Antibody Fv variants against Phi 11 orf35

The binder covers a patch of Phi 11 orf35, from Staphylococcus aureus, made of short strands, a turn with exposed backbone, and a lysine-rich C-terminal stretch beside them.

Target sequence: MPEIIGIVKVDFTDLEDNRHVYMKGHVYPRKGYDPTDERIKALASVENKRNEQMIYIVNDKLTKKNLSK

Starting Fv: VH: QVQLQESGPGLVKPSETLSLTCTVSGGSISSIFNYWGWIRQPPGKGLEWIGSINFFGITFYNPSLKSRVTISVDTSKNQFSLKMNSMTAADTAVYYCARIEAIFSSGTTAPSILYLDYWGQGTLVTVSS VL: QSALTQPPSVSGAPGQRVAISCTGSSANIVGSGPRHWYQQLPRTAPKLLIYGNNKRPSGVPDRFSGSQSGTSASLVITGLQPEDEADYFCQSHDGRTLVLVFGTGTKVTVL

Modelled complex:
Amino acid sequence: MPEIIGIVKVDFTDLEDNRHVYMKGHVYPRKGYDPTDERIKALASVENKRNEQMIYIVNDKLTKKNLSK
Amino acid sequence: QVQLQESGPGLVKPSETLSLTCTVSGGSISSIFNYWGWIRQPPGKGLEWIGSINFFGITFYNPSLKSRVTISVDTSKNQFSLKMNSMTAADTAVYYCARIEAIFSSGTTAPSILYLDYWGQGTLVTVSS
Amino acid sequence: QSALTQPPSVSGAPGQRVAISCTGSSANIVGSGPRHWYQQLPRTAPKLLIYGNNKRPSGVPDRFSGSQSGTSASLVITGLQPEDEADYFCQSHDGRTLVLVFGTGTKVTVL
Repeated sequence: MPEIIGIVKVDFTDLEDNRHVYMKGHVYPRKGYDPTDERIKALASVENKRNEQMIYIVNDKLTKKNLSK
Repeated sequence: QVQLQESGPGLVKPSETLSLTCTVSGGSISSIFNYWGWIRQPPGKGLEWIGSINFFGITFYNPSLKSRVTISVDTSKNQFSLKMNSMTAADTAVYYCARIEAIFSSGTTAPSILYLDYWGQGTLVTVSS
Repeated sequence: QSALTQPPSVSGAPGQRVAISCTGSSANIVGSGPRHWYQQLPRTAPKLLIYGNNKRPSGVPDRFSGSQSGTSASLVITGLQPEDEADYFCQSHDGRTLVLVFGTGTKVTVL
């Protein structure tokens, strides 16, 4: 099961993820990116360079019911 | 079984604000795999998606309506709501609430599938002076 | 603004096969997305009929089927019954913005 850390609240370009564009409503992180705990905390709070919360942290894993294949 | 029920006034005067609430029973509104949507249907016409919200409060709106629509969620009441400003006769329609199920493809960040698996019965809103 | 076009009506006799197209533009990402289908019986709310192009939820008869190729999708009803007389809508979404779009709708008449 892929691990989801967050749901994107607002569109942002992630300079720490090779300028990947995360769009509102998408999951964070994308496959193949392993963010630091410090990065996750910054994105989930307003205490970052944008002064804006960019993701909501989730503890749930996707189930196979919600994954197409 | 999840059930959805619309509530609110059936008659709205021109230029006033429509306010509707959808009450969800038989399941929790708090799920990352669901969005909660509003859809309308003018008499004898097709379906128009108005907007959606998840339980965090992230909203998505039909671009043609976005300037006058606000959708909100109250997880403690298991409800979500629609406000639509500046109503006109063209806004007379049956208004539905619905649950949207999200399915993700392996290796993507976006939901590959978004569909409406449960619908409310609908409430007619007439805009008349 | 619908990017998904359906014929306004189709008809068939009981027992016949009818097909409802749902065509998107190749210039619009919605047009390439998977299709979901809803049946709306007279004076009732829509009901999910098919999702993910070809999946039937529990309780939907196997005479309803769907398919997609490129920007064209189809709902097929075989063994047409009088109770299938209804409006049918396709739906998809924009995979980037998550905006939902319904098709223009098709009335099925059973002769």

Numbering is sequential along each chain. The patch centres on target M23 to V27. Heavy-chain Y35, T59, F60, F104, T109 and A110 meet this segment, as do light-chain G95, R96 and L98. Nearby, heavy-chain F56 and I58 cover target Y56. All structures and binding outcomes here are computer predictions, with nothing measured. Each mutant is made from and compared with the reference, the best design up to that point.

The first mutant is heavy-chain Y35R with light-chain T97I, and predicted binding worsens. In the reference, Y35 in CDR-H1 hydrogen-bonds to the backbone of target G25, while T97 in CDR-L3 only grazes target M23. The mutant cannot be placed reliably, so its contacts are unknown and neither swap can be blamed alone.

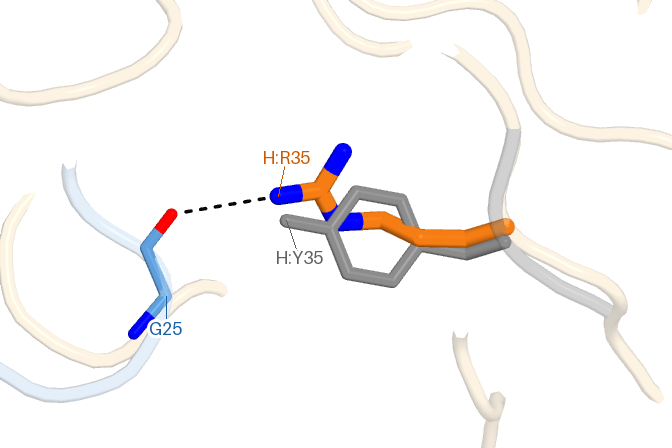
Heavy-chain Y35R beside target G25, with the old side chain gray, the new one orange and the target blue. These views use one predicted model apiece and draw its polar contacts as dashes; the description keeps to bonds found in a majority of the models.

Heavy-chain E101L/I103E maintains predicted affinity. In CDR-H3, position 101 trades a salt bridge with target K65 for a glancing contact with target S68, and the pose shifts. Position 103 has no lasting contact either way. The salt bridge appears dispensable in this pairing, but a tie leaves the reference unchanged.

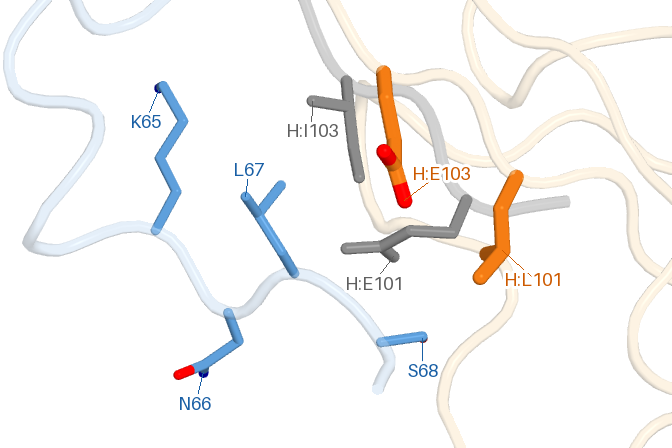
Heavy-chain E101L/I103E with target K65, N66, L67 and S68.

With heavy-chain S106V, the binder likely ranks alongside the reference. The CDR-H3 serine has no stable partner, whereas valine rests against target L67. Heavy-chain I32 also gains contact with target D60, and heavy-chain S105 a hydrogen bond to target S68. These additions bring no predicted benefit, and the swap is not kept.

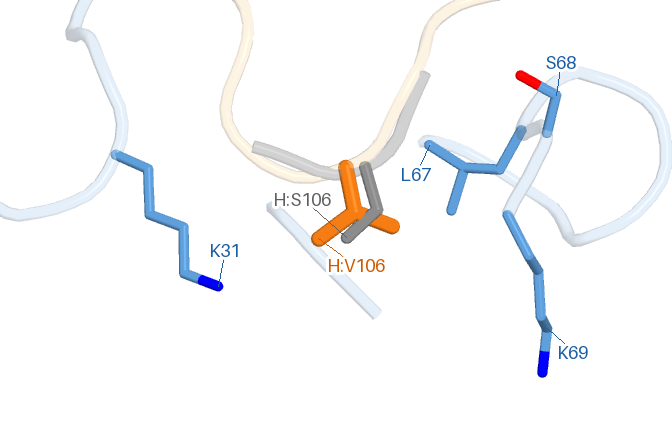
Heavy-chain S106V with target K31, L67, S68 and K69.

The next swap is heavy-chain F60Y, and modelled binding becomes far worse. F60 in CDR-H2 lies against target K24 and G25, and no dependable pose emerges with tyrosine. Only a hydroxyl is added, which suggests that the ring tip has no room or no partner for a polar group.

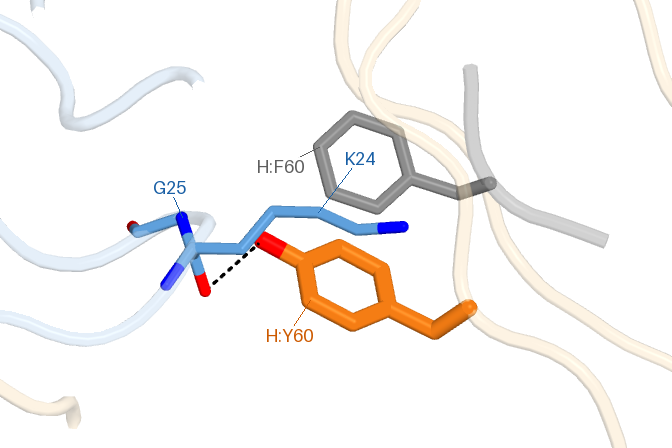
Heavy-chain F60Y with target K24 and G25.

Heavy-chain F33L/F104V leaves predicted affinity about level. Position 33 in CDR-H1 goes from brushing target T63 to leaning on target N66. Valine at 104 preserves the contact with target V27, although heavy-chain T109 stops packing against target H26. A smaller hydrophobic group seems adequate at 104, and the reference stands.

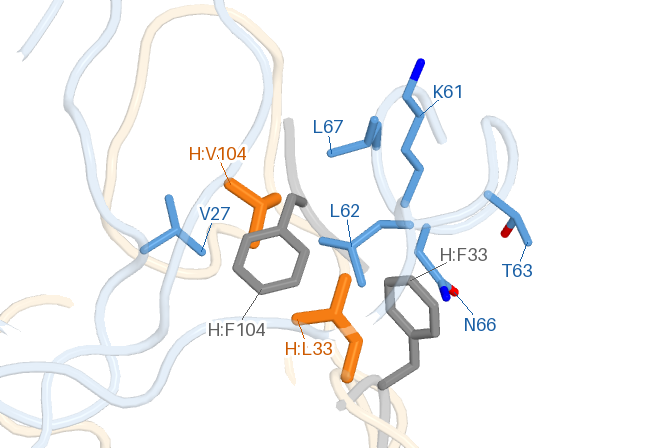
Heavy-chain F33L/F104V with target residues including V27, T63 and N66.

With heavy-chain Y35K/G107N, the binder likely falls below the reference. Y35 bonds to target G25 and G107 skims target K31 beforehand, but the new contacts are uncertain. Both mutants that replace the ring at 35 with a flexible cation lose ground, hinting at a poor fit, though each carries a second swap.

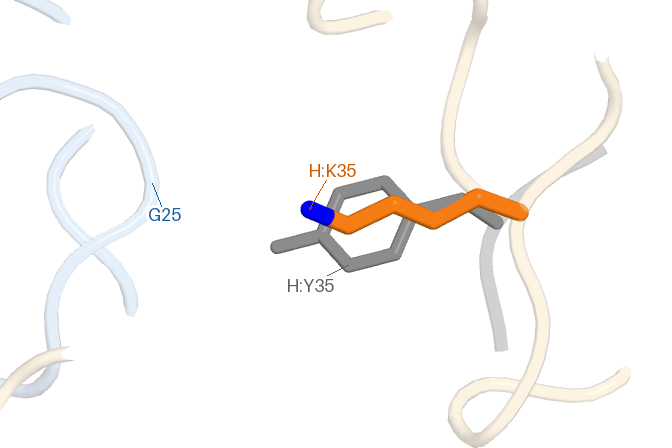
Heavy-chain Y35K with target G25.

For light-chain G95P, the prediction is improved binding. This CDR-L3 position hydrogen-bonds through its backbone to target H26 both before and after, so its contacts do not explain the gain. Replacing a flexible glycine may help hold the loop in its binding shape. This mutant becomes the reference.

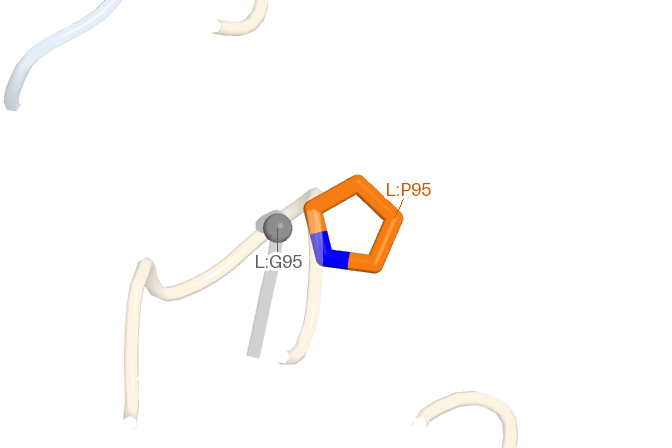
Light-chain G95P, with no target residue near enough to draw.

Heavy-chain E101L, now alone, lowers predicted affinity. E101 only brushes target K65 in this reference, and leucine finds no steady partner. The pose shifts, and although heavy-chain F56 gains target V58, heavy-chain S28, S31 and I32 lose hydrogen bonds to target N66, K64 and L62, respectively. The cost probably lies in displacing CDR-H1 from the target's C-terminal stretch.

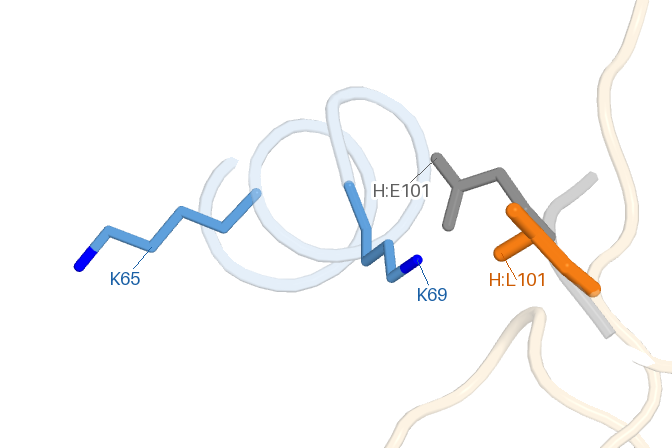
Heavy-chain E101L with target K65 and K69.

With heavy-chain F104S/T109F, the binder likely ranks far below the reference. Both original residues contact target V27. T109 also nestles against target Y22, H26 and R30, hydrogen-bonds to H26 and pairs backbone to backbone with V27. The mutant has no trustworthy pose. A bulky ring may not fit that niche, and serine removes hydrophobic cover, but the effects cannot be separated.

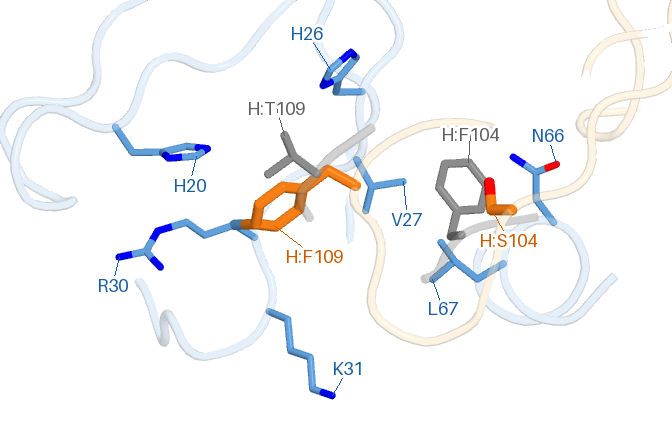
Heavy-chain F104S/T109F with target residues including H26, V27 and R30.

Next comes heavy-chain T109I with light-chain R96Y, and computed binding worsens sharply. In the reference, R96 lies along target M23, and both residues hydrogen-bond to target H26. The mutant's placement is unresolved. Isoleucine keeps threonine's branching but is larger and lacks the hydroxyl, so 109 may need a small polar residue, though R96Y could share the blame.

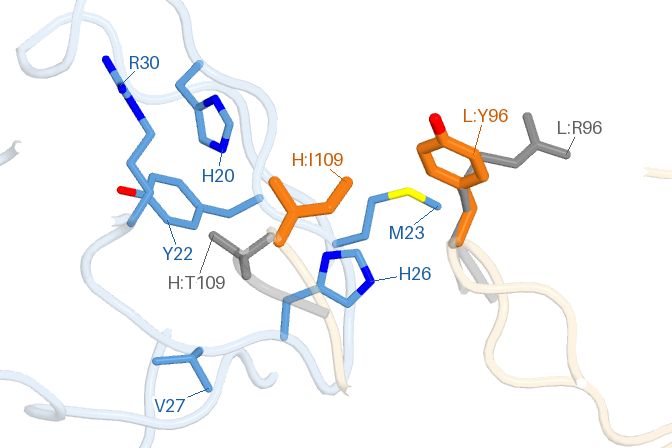
Heavy-chain T109I and light-chain R96Y with target residues including M23, H26 and V27.

Heavy-chain G107R leaves expected affinity about the same. Glycine's faint contact with target K31 gives way to an arginine with no settled partner, and heavy-chain N34 loses its hydrogen bond to target N66. The position seems to tolerate bulk without using it, and the swap is dropped.

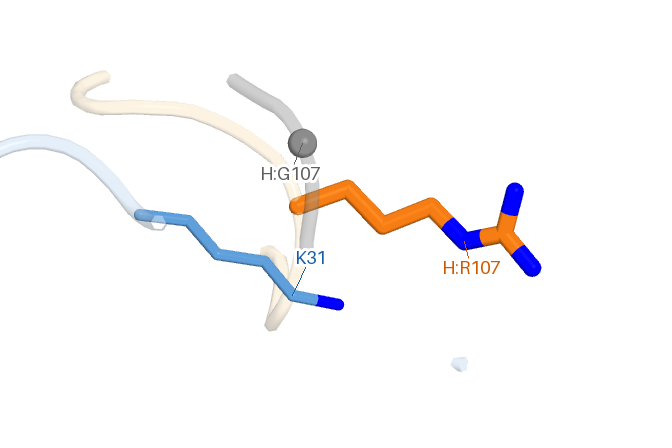
Heavy-chain G107R with target K31.

With heavy-chain F33L/I58F, the binder likely sits far below the reference. Here F33 packs against target T63, K64 and K65, and I58 in CDR-H2 against target K24 and Y56. Neither replacement can be located with confidence. F33L is tolerated in an earlier pairing, so crowding at 58 is plausible, although F33 now has more contact to lose.

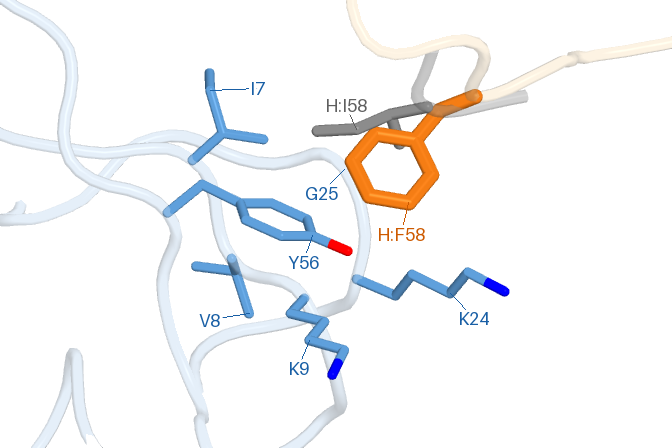
Heavy-chain I58F with target residues including K9, K24 and Y56.

For heavy-chain F55P with light-chain P95G, predicted binding is much weaker. F55 in CDR-H2 covers target L62 and P95 bonds to target H26, while the mutant yields no convincing complex. The light-chain swap undoes an earlier gain, and proline at 55 may also distort its loop.

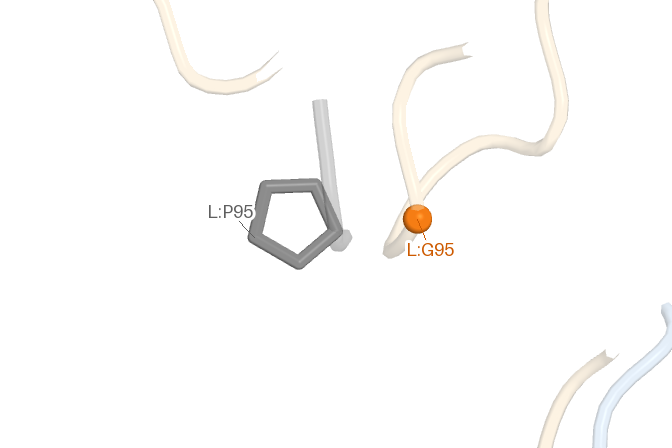
Light-chain P95G, with no target residue within drawing range.

Heavy-chain I58L/I103E raises predicted affinity. Leucine keeps target K24 and exchanges target Y56 for K9, while light-chain R96 loses its backbone bond to target H26. Position 103 again makes no lasting contact. Leucine may suit the lysines' aliphatic stems, or glutamate may complement the basic surface from a distance. Neither is isolated, and both enter the reference.

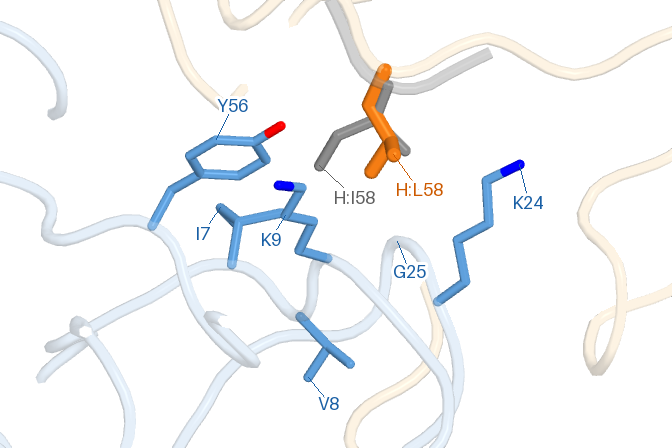
Heavy-chain I58L with target residues including K9, K24 and Y56.

With heavy-chain S30I/F55V, the binder likely ranks above the reference. Position 30 in CDR-H1 extends its light touch on target L62 to target K61, and valine at 55 still packs against L62. Light-chain R96 regains its bond to target H26, while heavy-chain I32 loses target T63 and heavy-chain Y35 loses its bond to target G25. These mixed changes do not clearly explain the gain. Both swaps carry forward.

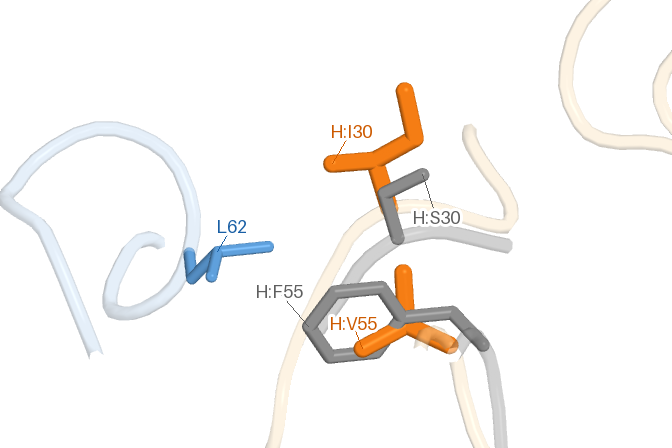
Heavy-chain S30I/F55V with target L62.

The swap that follows is light-chain P95L, and modelled binding holds. Leucine makes the same backbone hydrogen bond to target H26. The earlier gain therefore probably reflects replacing glycine more than any special property of proline. The reference keeps P95.

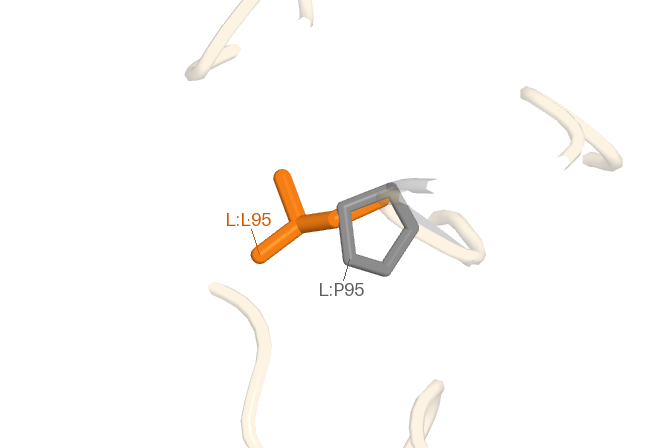
Light-chain P95L, with no target residue close enough to show.

Heavy-chain S106Q with light-chain R96K maintains predicted affinity. Glutamine gives up serine's marginal contacts with target P2 and K31. Lysine reproduces arginine's packing against target M23 and its backbone bond to target H26, as might be expected of another long, basic side chain. Neither swap is kept.

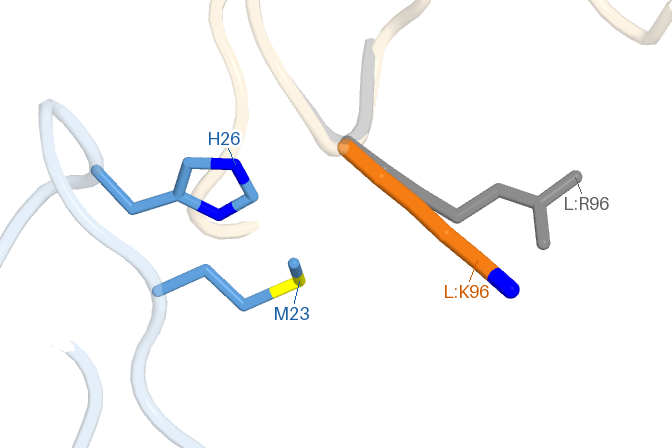
Light-chain R96K with target M23 and H26.

The best design carries heavy-chain S30I/F55V/I58L/I103E and light-chain G95P. It is predicted to bind far better than the start, with moderate confidence in the modelled interface.

Final Fv: VH: QVQLQESGPGLVKPSETLSLTCTVSGGSIISIFNYWGWIRQPPGKGLEWIGSINVFGLTFYNPSLKSRVTISVDTSKNQFSLKMNSMTAADTAVYYCARIEAEFSSGTTAPSILYLDYWGQGTLVTVSS VL: QSALTQPPSVSGAPGQRVAISCTGSSANIVGSGPRHWYQQLPRTAPKLLIYGNNKRPSGVPDRFSGSQSGTSASLVITGLQPEDEADYFCQSHDPRTLVLVFGTGTKVTVL

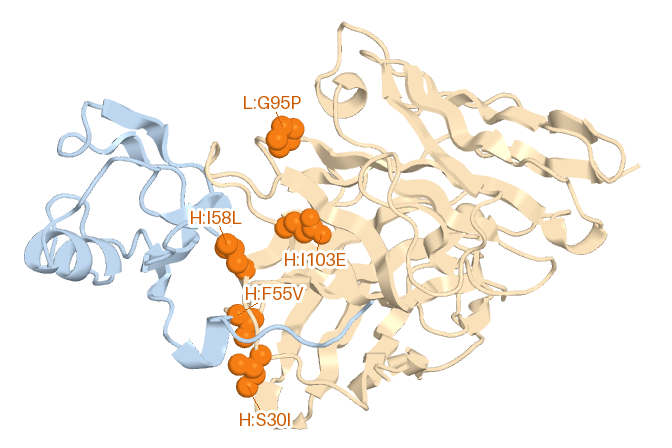
The whole final complex, with the target pale blue, the binder pale orange and side chains that differ from the start as orange spheres.

The predictions favor a binder that fits closely around target M23 to V27. Heavy-chain T109 supplies a small polar side chain and backbone pairing, heavy-chain T59 a backbone bond to target K24, and heavy-chain F60 a nonpolar ring over the turn. Heavy-chain 104 covers target V27 as either phenylalanine or valine. Light-chain 95 and 96 hold target H26 through their backbones, with proline or leucine suiting 95 and arginine or lysine suiting 96.

Beside this core, they favor hydrophobic cover for target Y56 and L62 from heavy-chain I32, V55, F56 and L58, together with CDR-H1 hydrogen bonds to the C-terminal stretch, which heavy-chain E101 may support indirectly. The swaps tried at heavy-chain 106 and 107 offer no predicted gain.

The clearest things to avoid are tyrosine at heavy-chain 60, glycine at light-chain 95, and leucine at heavy-chain 101 once those CDR-H1 bonds are in place. On the weaker evidence of paired swaps, the predictions also disfavor a cation at heavy-chain 35, proline at 55, an aromatic ring at 58 and a larger hydrophobic residue at 109.